Scientist: The target is a type IV restriction endonuclease Mrr domain-containing protein from Corallococcus: MTVQSVTASTAILYTQLLWCELGNEPIPAIPAGMDIFDLLSSEDVEDVIFVFLQTQGWIVRPSRRRRETIAYEFTMAHPDGREAVVQVKTGQTKVDLSAMPDTVDVAFAFQPRGLVTGTNVKACIVQPERIMTFMKTSRRLLPGTVQTWLDAVSLLESRHK

The starting design is an 85-residue minibinder: GDDDDDDKGKKKKKLIKALKRLKDARKDFKKLVKLDWDDMDEDEREDALVKLGRAYVILTLAAIDFLEAGGDEKEMMKMLKKILQ

Here is the predicted structure of the unmutated complex.
């Protein structure tokens, strides 16, 4: 047992005790039902999806100025001539597939909690499991903040119960 | 200076940064604890619970960083207990 291992376990114990004193059920270091998609900012999740789709051959069309407002839908193109739109929502915000364009070749949607409504014949719902695998296998492509969160989650999970 | 003087300065800066991070995390977490939970509808409550869980994780990580930076365990415990007050 290392000094770092003891200090991490001590900190986790005290925050768990605090959580219980607030009237909550005892929990692991990460509350049940939460995962990295709840810990990342919405902007970080968008960036992960952006990088993922680029590894699949899609190329972003918007200018550098448009990246500063990426809370909106991304437009992408593929070398094979296809066009796509991308919608990423996190937390309790739903993706409404019916509101997405059907004039493109693919309408990518990502909502890690599965909060997706409506229909769209062009829809491609990106699965959270696929993105989790991508983050594990392509770590060096990810923004620094995402890498930091992956490390934090790994640390907390190693101290689970 | 000597080989150890630069390390003392780096350790002190790391501790001061970790203390600020811990204090900020405590403030954010306490703010969420003190929301008017009884007046929330189901959607508001679900959103607030996610935020509270995230703030809890951030608080835990800040506490770890504080202790690893050489922070005093008794000081940390006192700061965490202030959330209950």
């Amino acid at each position: 047992m290392t000094v770092q291992s003891v200090t991490a376990s001590t900190a986790i114990l005290y925050t768990q005790l605090l959580w219980c004193e607030l009237g909550n059920e005892p929990i692991p270091a990460i509350p049940a039902g939460m995962d990295i998609f709840d810990l990342l900012s919405s902007e970080d999740v968008e960036d992960v999806i952006f990088v993922f789709l680029q590894t699949q051959g899609w190329i972003v069309r918007p200018s550098r100025r448009r990246r500063e407002t990426i809370a909106y839908e991304f437009t992408m193109a593929h070398p094979d001539g296809r066009e796509a739109v991308v919608q990423v929502k996190t937390g309790q915000t739903k993706v409404d597939l019916s509101a997405m364009p059907d004039t493109v070749d693919v309408a990518f949607a990502f909502q890690p909690r599965g909060l997706v409504t409506g229909t769209n014949v062009k829809a491609c719902i990106v699965q959270p499991e696929r993105i989790m695998t991508f983050m594990k296998t392509s770590r060096r492509l990810l923004p620094g903040t995402v890498q930091t969160w992956l490390d934090a989650v790994s640390l907390l999970e190693s101290r689970h119960k | 200076g000597d080989d150890d003087d630069d390390d003392k300065g780096k350790k002190k800066k790391k501790l001061i940064k970790a203390l600020k991070r811990l204090k900020d995390a405590r403030k954010d977490f306490k703010k969420l604890v003190k929301l008017d939970w009884d007046d929330m509808d189901e959607d508001e409550r679900e959103d607030a619970l996610v935020k509270l869980g995230r703030a809890y994780v951030i608080l835990t990580l800040a506490a770890i960083d504080f202790l690893e930076a050489g922070g005093d365990e008794k000081e940390m415990m006192k700061m965490l207990k202030k959330i209950l007050q």

How does it sit?

Colleague: Every structure and outcome here is computed, not measured. The binder's second helix runs across the target, placing Y56 on target W19, V57, I58 and L61 around target W149, and T60, I64 and L67 along the target helix spanning T7 to T15. Its third helix covers target Y14 and L18, while F29 and V33 in its first helix meet target L22.

Scientist: Does D47E+Y56T+T60L+I83L bind less or more avidly than the starting baseline?

Colleague: Less avidly, by prediction. In the baseline, binder Y56 lies against target T15, W19 and P31, and T60 hydrogen-bonds to target T15. The mutations remove both that ring and T60's hydroxyl, which may explain the decline, but the variant has no reliable pose to inspect.

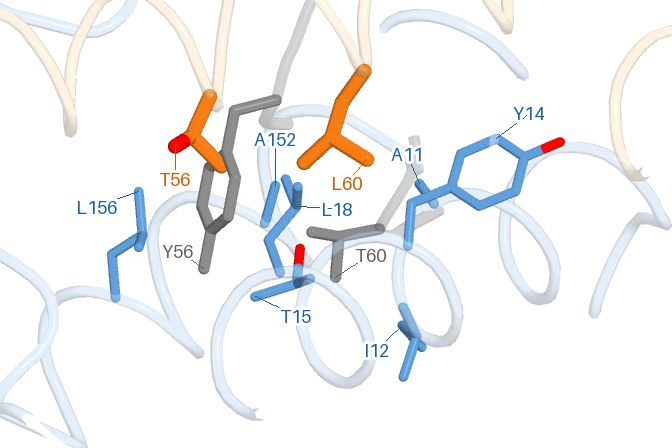
Y56T and T60L near target I12, T15 and L18, with old side chains gray, new ones orange and target residues blue. Each close-up shows one of several predicted models, with close polar atoms joined by dashes; the text follows the consensus of the predictions, so the two can differ.

Scientist: Does L52Y+I83V give better affinity than the baseline?

Colleague: Yes, better predicted affinity, and it becomes the baseline. Binder Y52 keeps leucine's contact with target W19 and adds a hydrogen bond to target N24, which leucine's side chain cannot make. V83 still touches target L18, while binder M76 and L80 gain contacts with target A11 and T15, respectively. Tyrosine is a plausible contributor, though neither mutation appears alone.

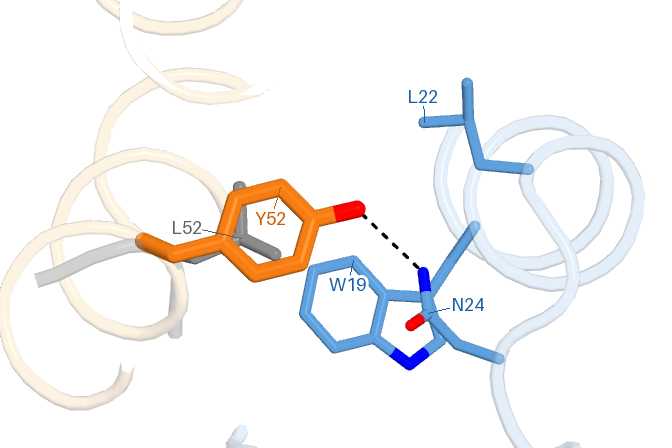
L52Y beside target W19, L22 and N24.

Scientist: Is R54L+Y56S+E68N+E73F favourable or unfavourable for binding?

Colleague: Strongly unfavourable in the predictions. All four original residues make hydrogen bonds: R54 and Y56 to the backbone of target L39 and Q16, E68 and E73 to target Q4 and Y14. Leucine and phenylalanine cannot replace those bonds, and serine and asparagine may fall short. No dependable complex emerges.

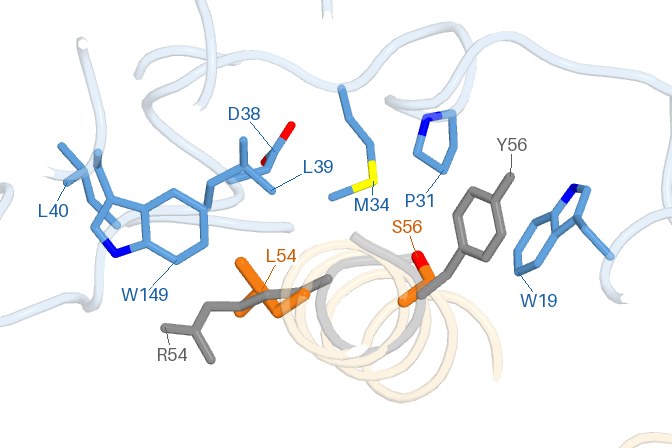
Y56S and R54L overlaid on the earlier pose, near target W19, L39 and W149.

Scientist: Would dropping F29W+E46L+L67D+V83M from the panel mean missing a better binder?

Colleague: No, predicted binding declines sharply, leaving the placement uncertain. Binder L67 rests on target T7, T10 and A11, where aspartate would bring a charge with no obvious partner. Tryptophan might also crowd the spot that F29 fills against target W19 and L22.

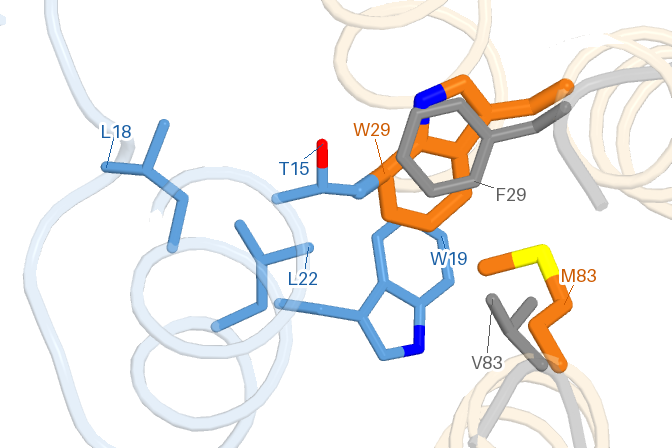
F29W and V83M with target L18, W19 and L22.

Scientist: Is D47E+R54H+V57R+L84A a less or more avid binder than the baseline?

Colleague: It is expected to be far less avid. Binder V57 sits among the hydrophobic target residues I30, L39 and W149, probably a poor home for arginine. Alanine would also give up much of L84's reach to target L18 and L22. These are inferences from the baseline, since the new contacts are unresolved.

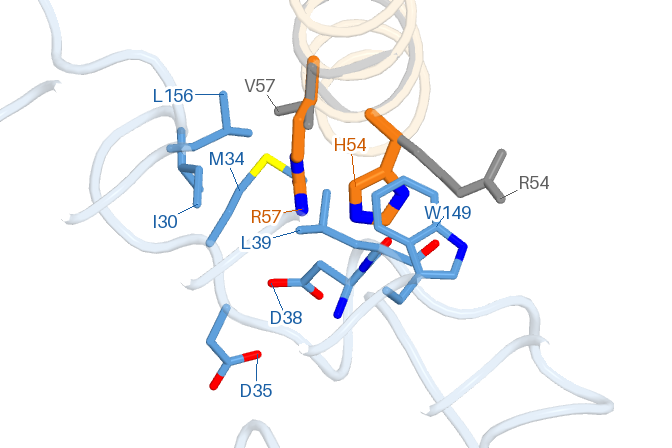
V57R and R54H on the earlier pose, with target I30, L39 and W149.

Scientist: Does F29R+E73S improve affinity?

Colleague: No, computed affinity is much poorer, with no convincing pose. Arginine replaces an aromatic ring on target W19 and L22 with a flexible, charged chain. Serine is probably too short to keep binder E73's hydrogen bond to target Y14. Either change could be responsible.

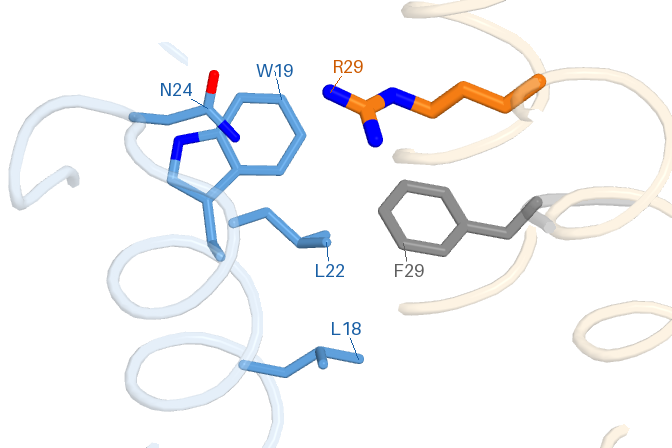
F29R superimposed on the earlier pose, near target L18, W19 and L22.

Scientist: How does D28A+M77E affect binding, favourably or unfavourably?

Colleague: Very unfavourably, as modelled, and the binder cannot be placed reliably. Its D28 has no persistent target contact, whereas M77 lies on target Y14. A carboxylate may suit that ring less than a nonpolar side chain does, although D28A could also matter through the binder's own fold.

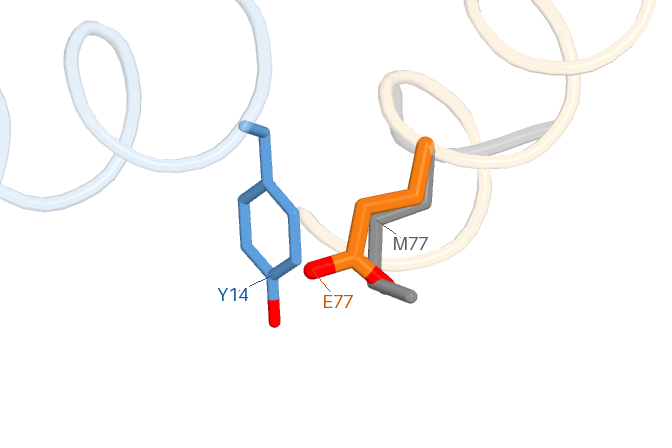
M77E on the earlier pose, beside target Y14.

Scientist: If I leave out R54W+A63K+L80M+L84W, do I miss a better binder?

Colleague: No, predicted binding falls steeply. Binder A63 only grazes target A11 and T15, while L80 and L84 both meet target L18. Lysine and tryptophan may overfill this seam between helices, and R54W removes the arginine that bonds to the backbone of target L39. Without a trustworthy pose, the cause stays open.

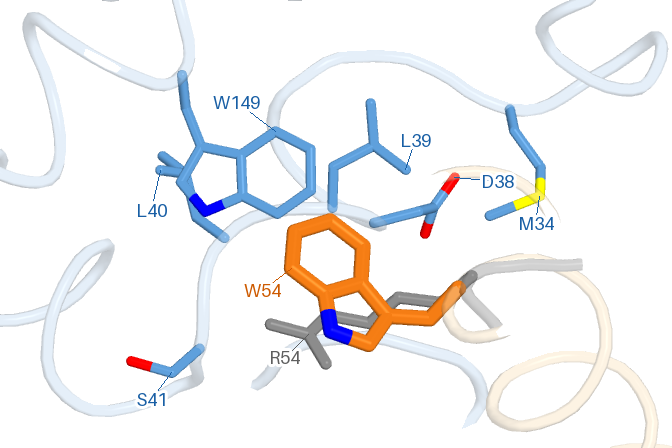
R54W overlaid on the earlier pose, near target D38, L39 and W149.

Scientist: Does D47P+V50I+Y52H+E68M hold the target less or more avidly?

Colleague: Far less avidly, the predictions say, with no settled arrangement. Proline could disturb the binder's second helix. Histidine may not reach target N24 as Y52 does, and methionine gives up the carboxylate that hydrogen-bonds to target Q4.

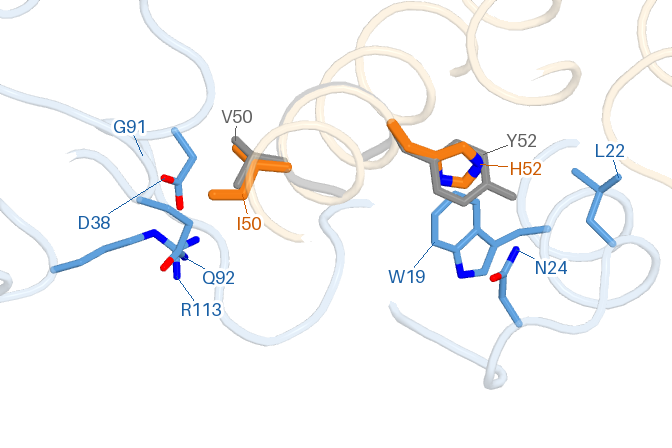
V50I and Y52H on the earlier pose, with target W19, N24 and D38.

Scientist: Is affinity any better with Y52Q+V57M?

Colleague: No, it is predicted to be much poorer. Glutamine can hydrogen-bond but has no ring to lay against target W19. Methionine stays hydrophobic yet is longer than valine, so shape may matter beside target L39 and W149. The variant's own geometry is too uncertain to tell.

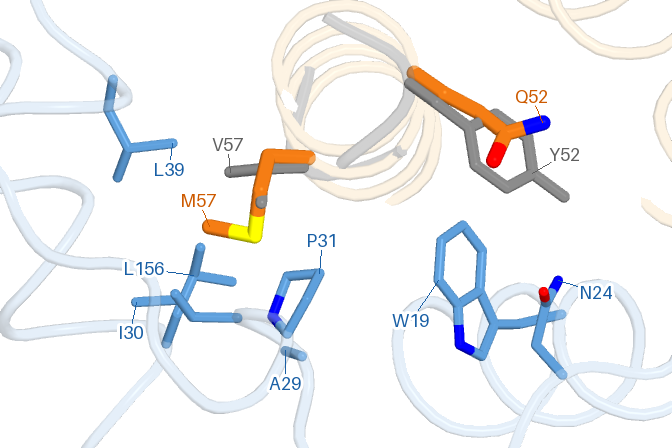
V57M and Y52Q placed on the earlier pose, near target W19, N24 and L39.

Scientist: Tell me whether G53R+M77V is favourable or unfavourable.

Colleague: Strongly favourable for predicted binding, so both mutations enter the baseline. Binder G53 hardly reaches the target, whereas R53 lies against target D38 and hydrogen-bonds to its backbone, despite the like charge of target R113 nearby. V77 keeps a nonpolar contact with target Y14.

Elsewhere, binder R54 gains a salt bridge to target D44, and V50 meets target L39 and L40, while V57 loses target I30 and L61 loses target W149. The benefit may come from this wider resettling and cannot be assigned to one mutation.

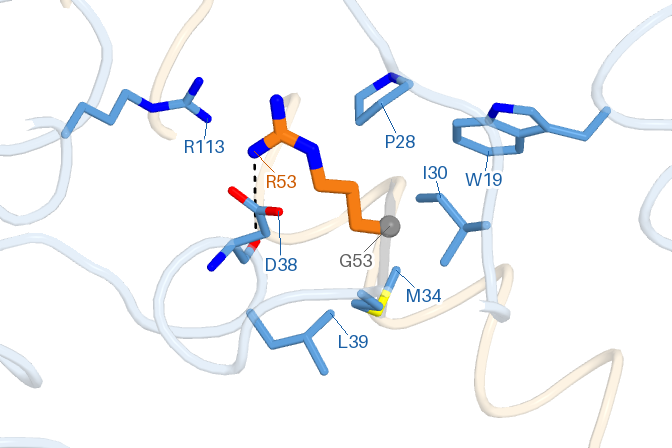
G53R with the old binder laid onto the new pose, near target W19, D38 and R113.

Scientist: Would omitting V50R+V57L+I64V+M76I cost me a better binder?

Colleague: No, modelled binding is far weaker, with no clear docking position. V50R puts a long, charged chain where valine meets target L39, L40 and S41. The other mutations stay hydrophobic but alter size or branching: V57L against target W149, I64V against target I12, and M76I against target Y14. Together they may spoil a close fit.

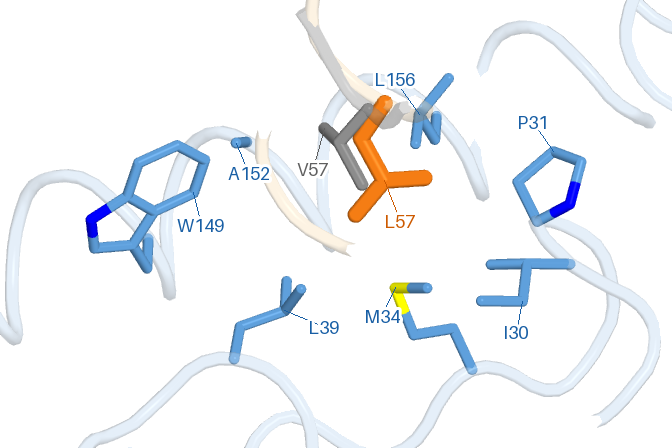
V57L on the earlier pose, among target M34, L39, W149 and L156.

Scientist: And T60S+D65Q+E68S+M76I, less or more avid?

Colleague: Much less avid, by computation. Serine retains a hydroxyl at binder position 60 but lacks threonine's methyl group, which may help it fit among target I12, T15 and L156. E68S removes a salt bridge to target R159, and D65Q neutralises another acid close by. No reliable pose shows what replaces them.

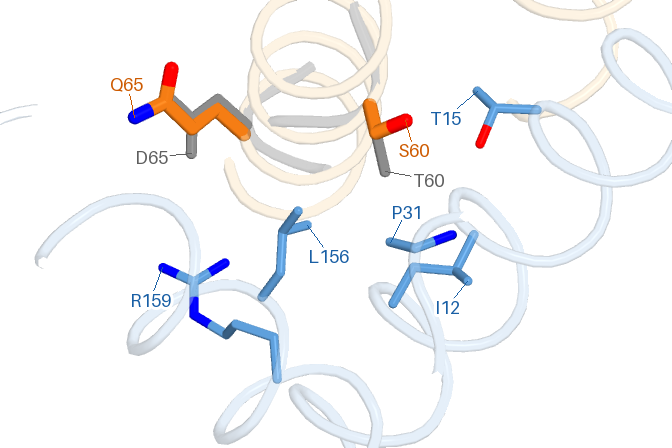
T60S and D65Q overlaid on the earlier pose, with target I12, T15 and R159.

Scientist: Does R45Q+V50R+Y56V+I64M raise affinity above the baseline?

Colleague: No, expected affinity is much poorer, and the binder shifts. Its Y56 hydrogen-bonds to target T15 and Q16 and rests on W19 and P31, but V56 touches only target I30. M64 keeps target R159 while losing A8, A11 and I12. Binder Y52 also loses its bond to target N24. R50 retains valine's partners, so the losses at 56 and 64 seem likelier causes.

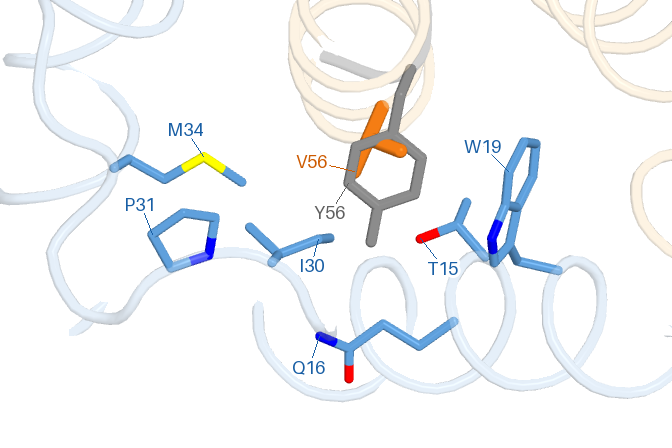
Y56V with target T15, Q16, W19 and I30.

Scientist: Is R53M+L59R favourable or unfavourable?

Colleague: Highly unfavourable for computed binding, and the pose becomes doubtful. Methionine cannot make binder R53's hydrogen bond to the backbone of target D38. L59R introduces charge near target L18, which leucine only brushes, and might also disturb the binder's own packing.

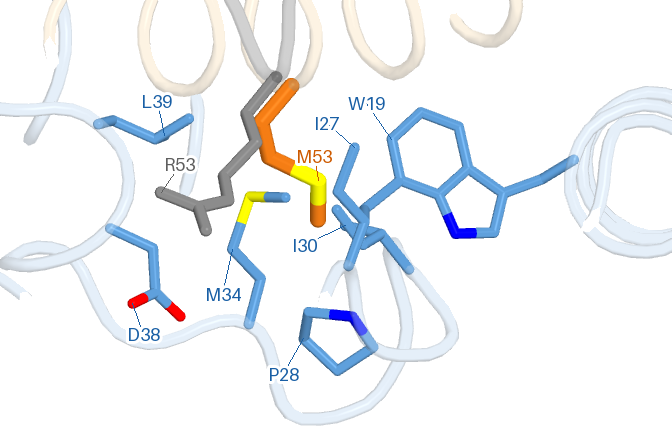
R53M on the earlier pose, near target W19, M34 and D38.

Scientist: Would dropping G1H+L32M+E46D+L49K mean missing a better binder?

Colleague: Yes, keep it; it is predicted to bind better and becomes the baseline. The contacts do not explain why. Binder positions 1, 32 and 49 have no lasting target contact before or after, and E46D trades contact with target G91 for a glancing approach to T90, Q92 and T93. Binder F29 regains target L18, while R53 loses its backbone hydrogen bond, suggesting that bond is dispensable.

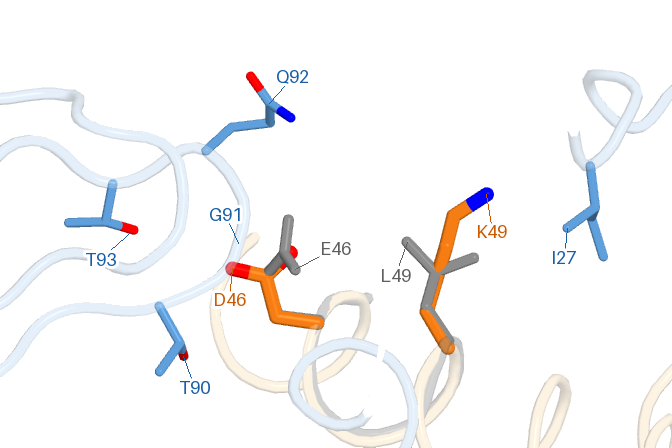
E46D and L49K with target T90, G91, Q92 and T93.

Scientist: Which design is best overall?

Colleague: That one, with far better predicted binding than the start and a confidently modelled interface. It carries G1H+L32M+E46D+L49K+L52Y+G53R+M77V+I83V: HDDDDDDKGKKKKKLIKALKRLKDARKDFKKMVKLDWDDMDEDERDDAKVKYRRAYVILTLAAIDFLEAGGDEKEMVKMLKKVLQ

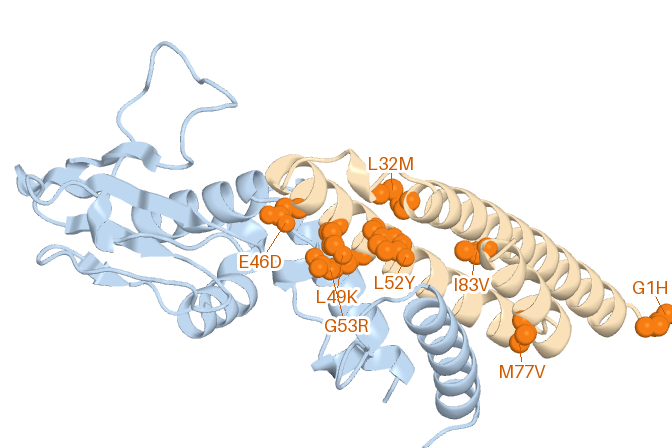
The final complex, with the target pale blue, the binder pale orange and side chains that differ from the start as orange spheres.

Scientist: So what does this target want from a binder?

Colleague: The predictions favour aromatic residues at binder 29, 52 and 56 around target W19, with the tyrosines also supplying hydrogen bonds. They favour nonpolar side chains at 57, 58 and 61 over the target's L39, W149 and L156 patch, at 64 and 67 beside target A11, and at 76, 77, 80, 83 and 84 across target Y14 and L18.

The preferred polar pairings are binder T60 with target T15, E73 with target Y14, R53 and R54 with target D38 and D44, and acids at 65 and 68 with target R159.

Variants that shrink Y56, enlarge V57, replace R54 or T60, or put charge at 29, 67 or 77 all have poorer predicted binding. Those changes look best avoided, though each comes bundled with other mutations, so its individual cost is uncertain.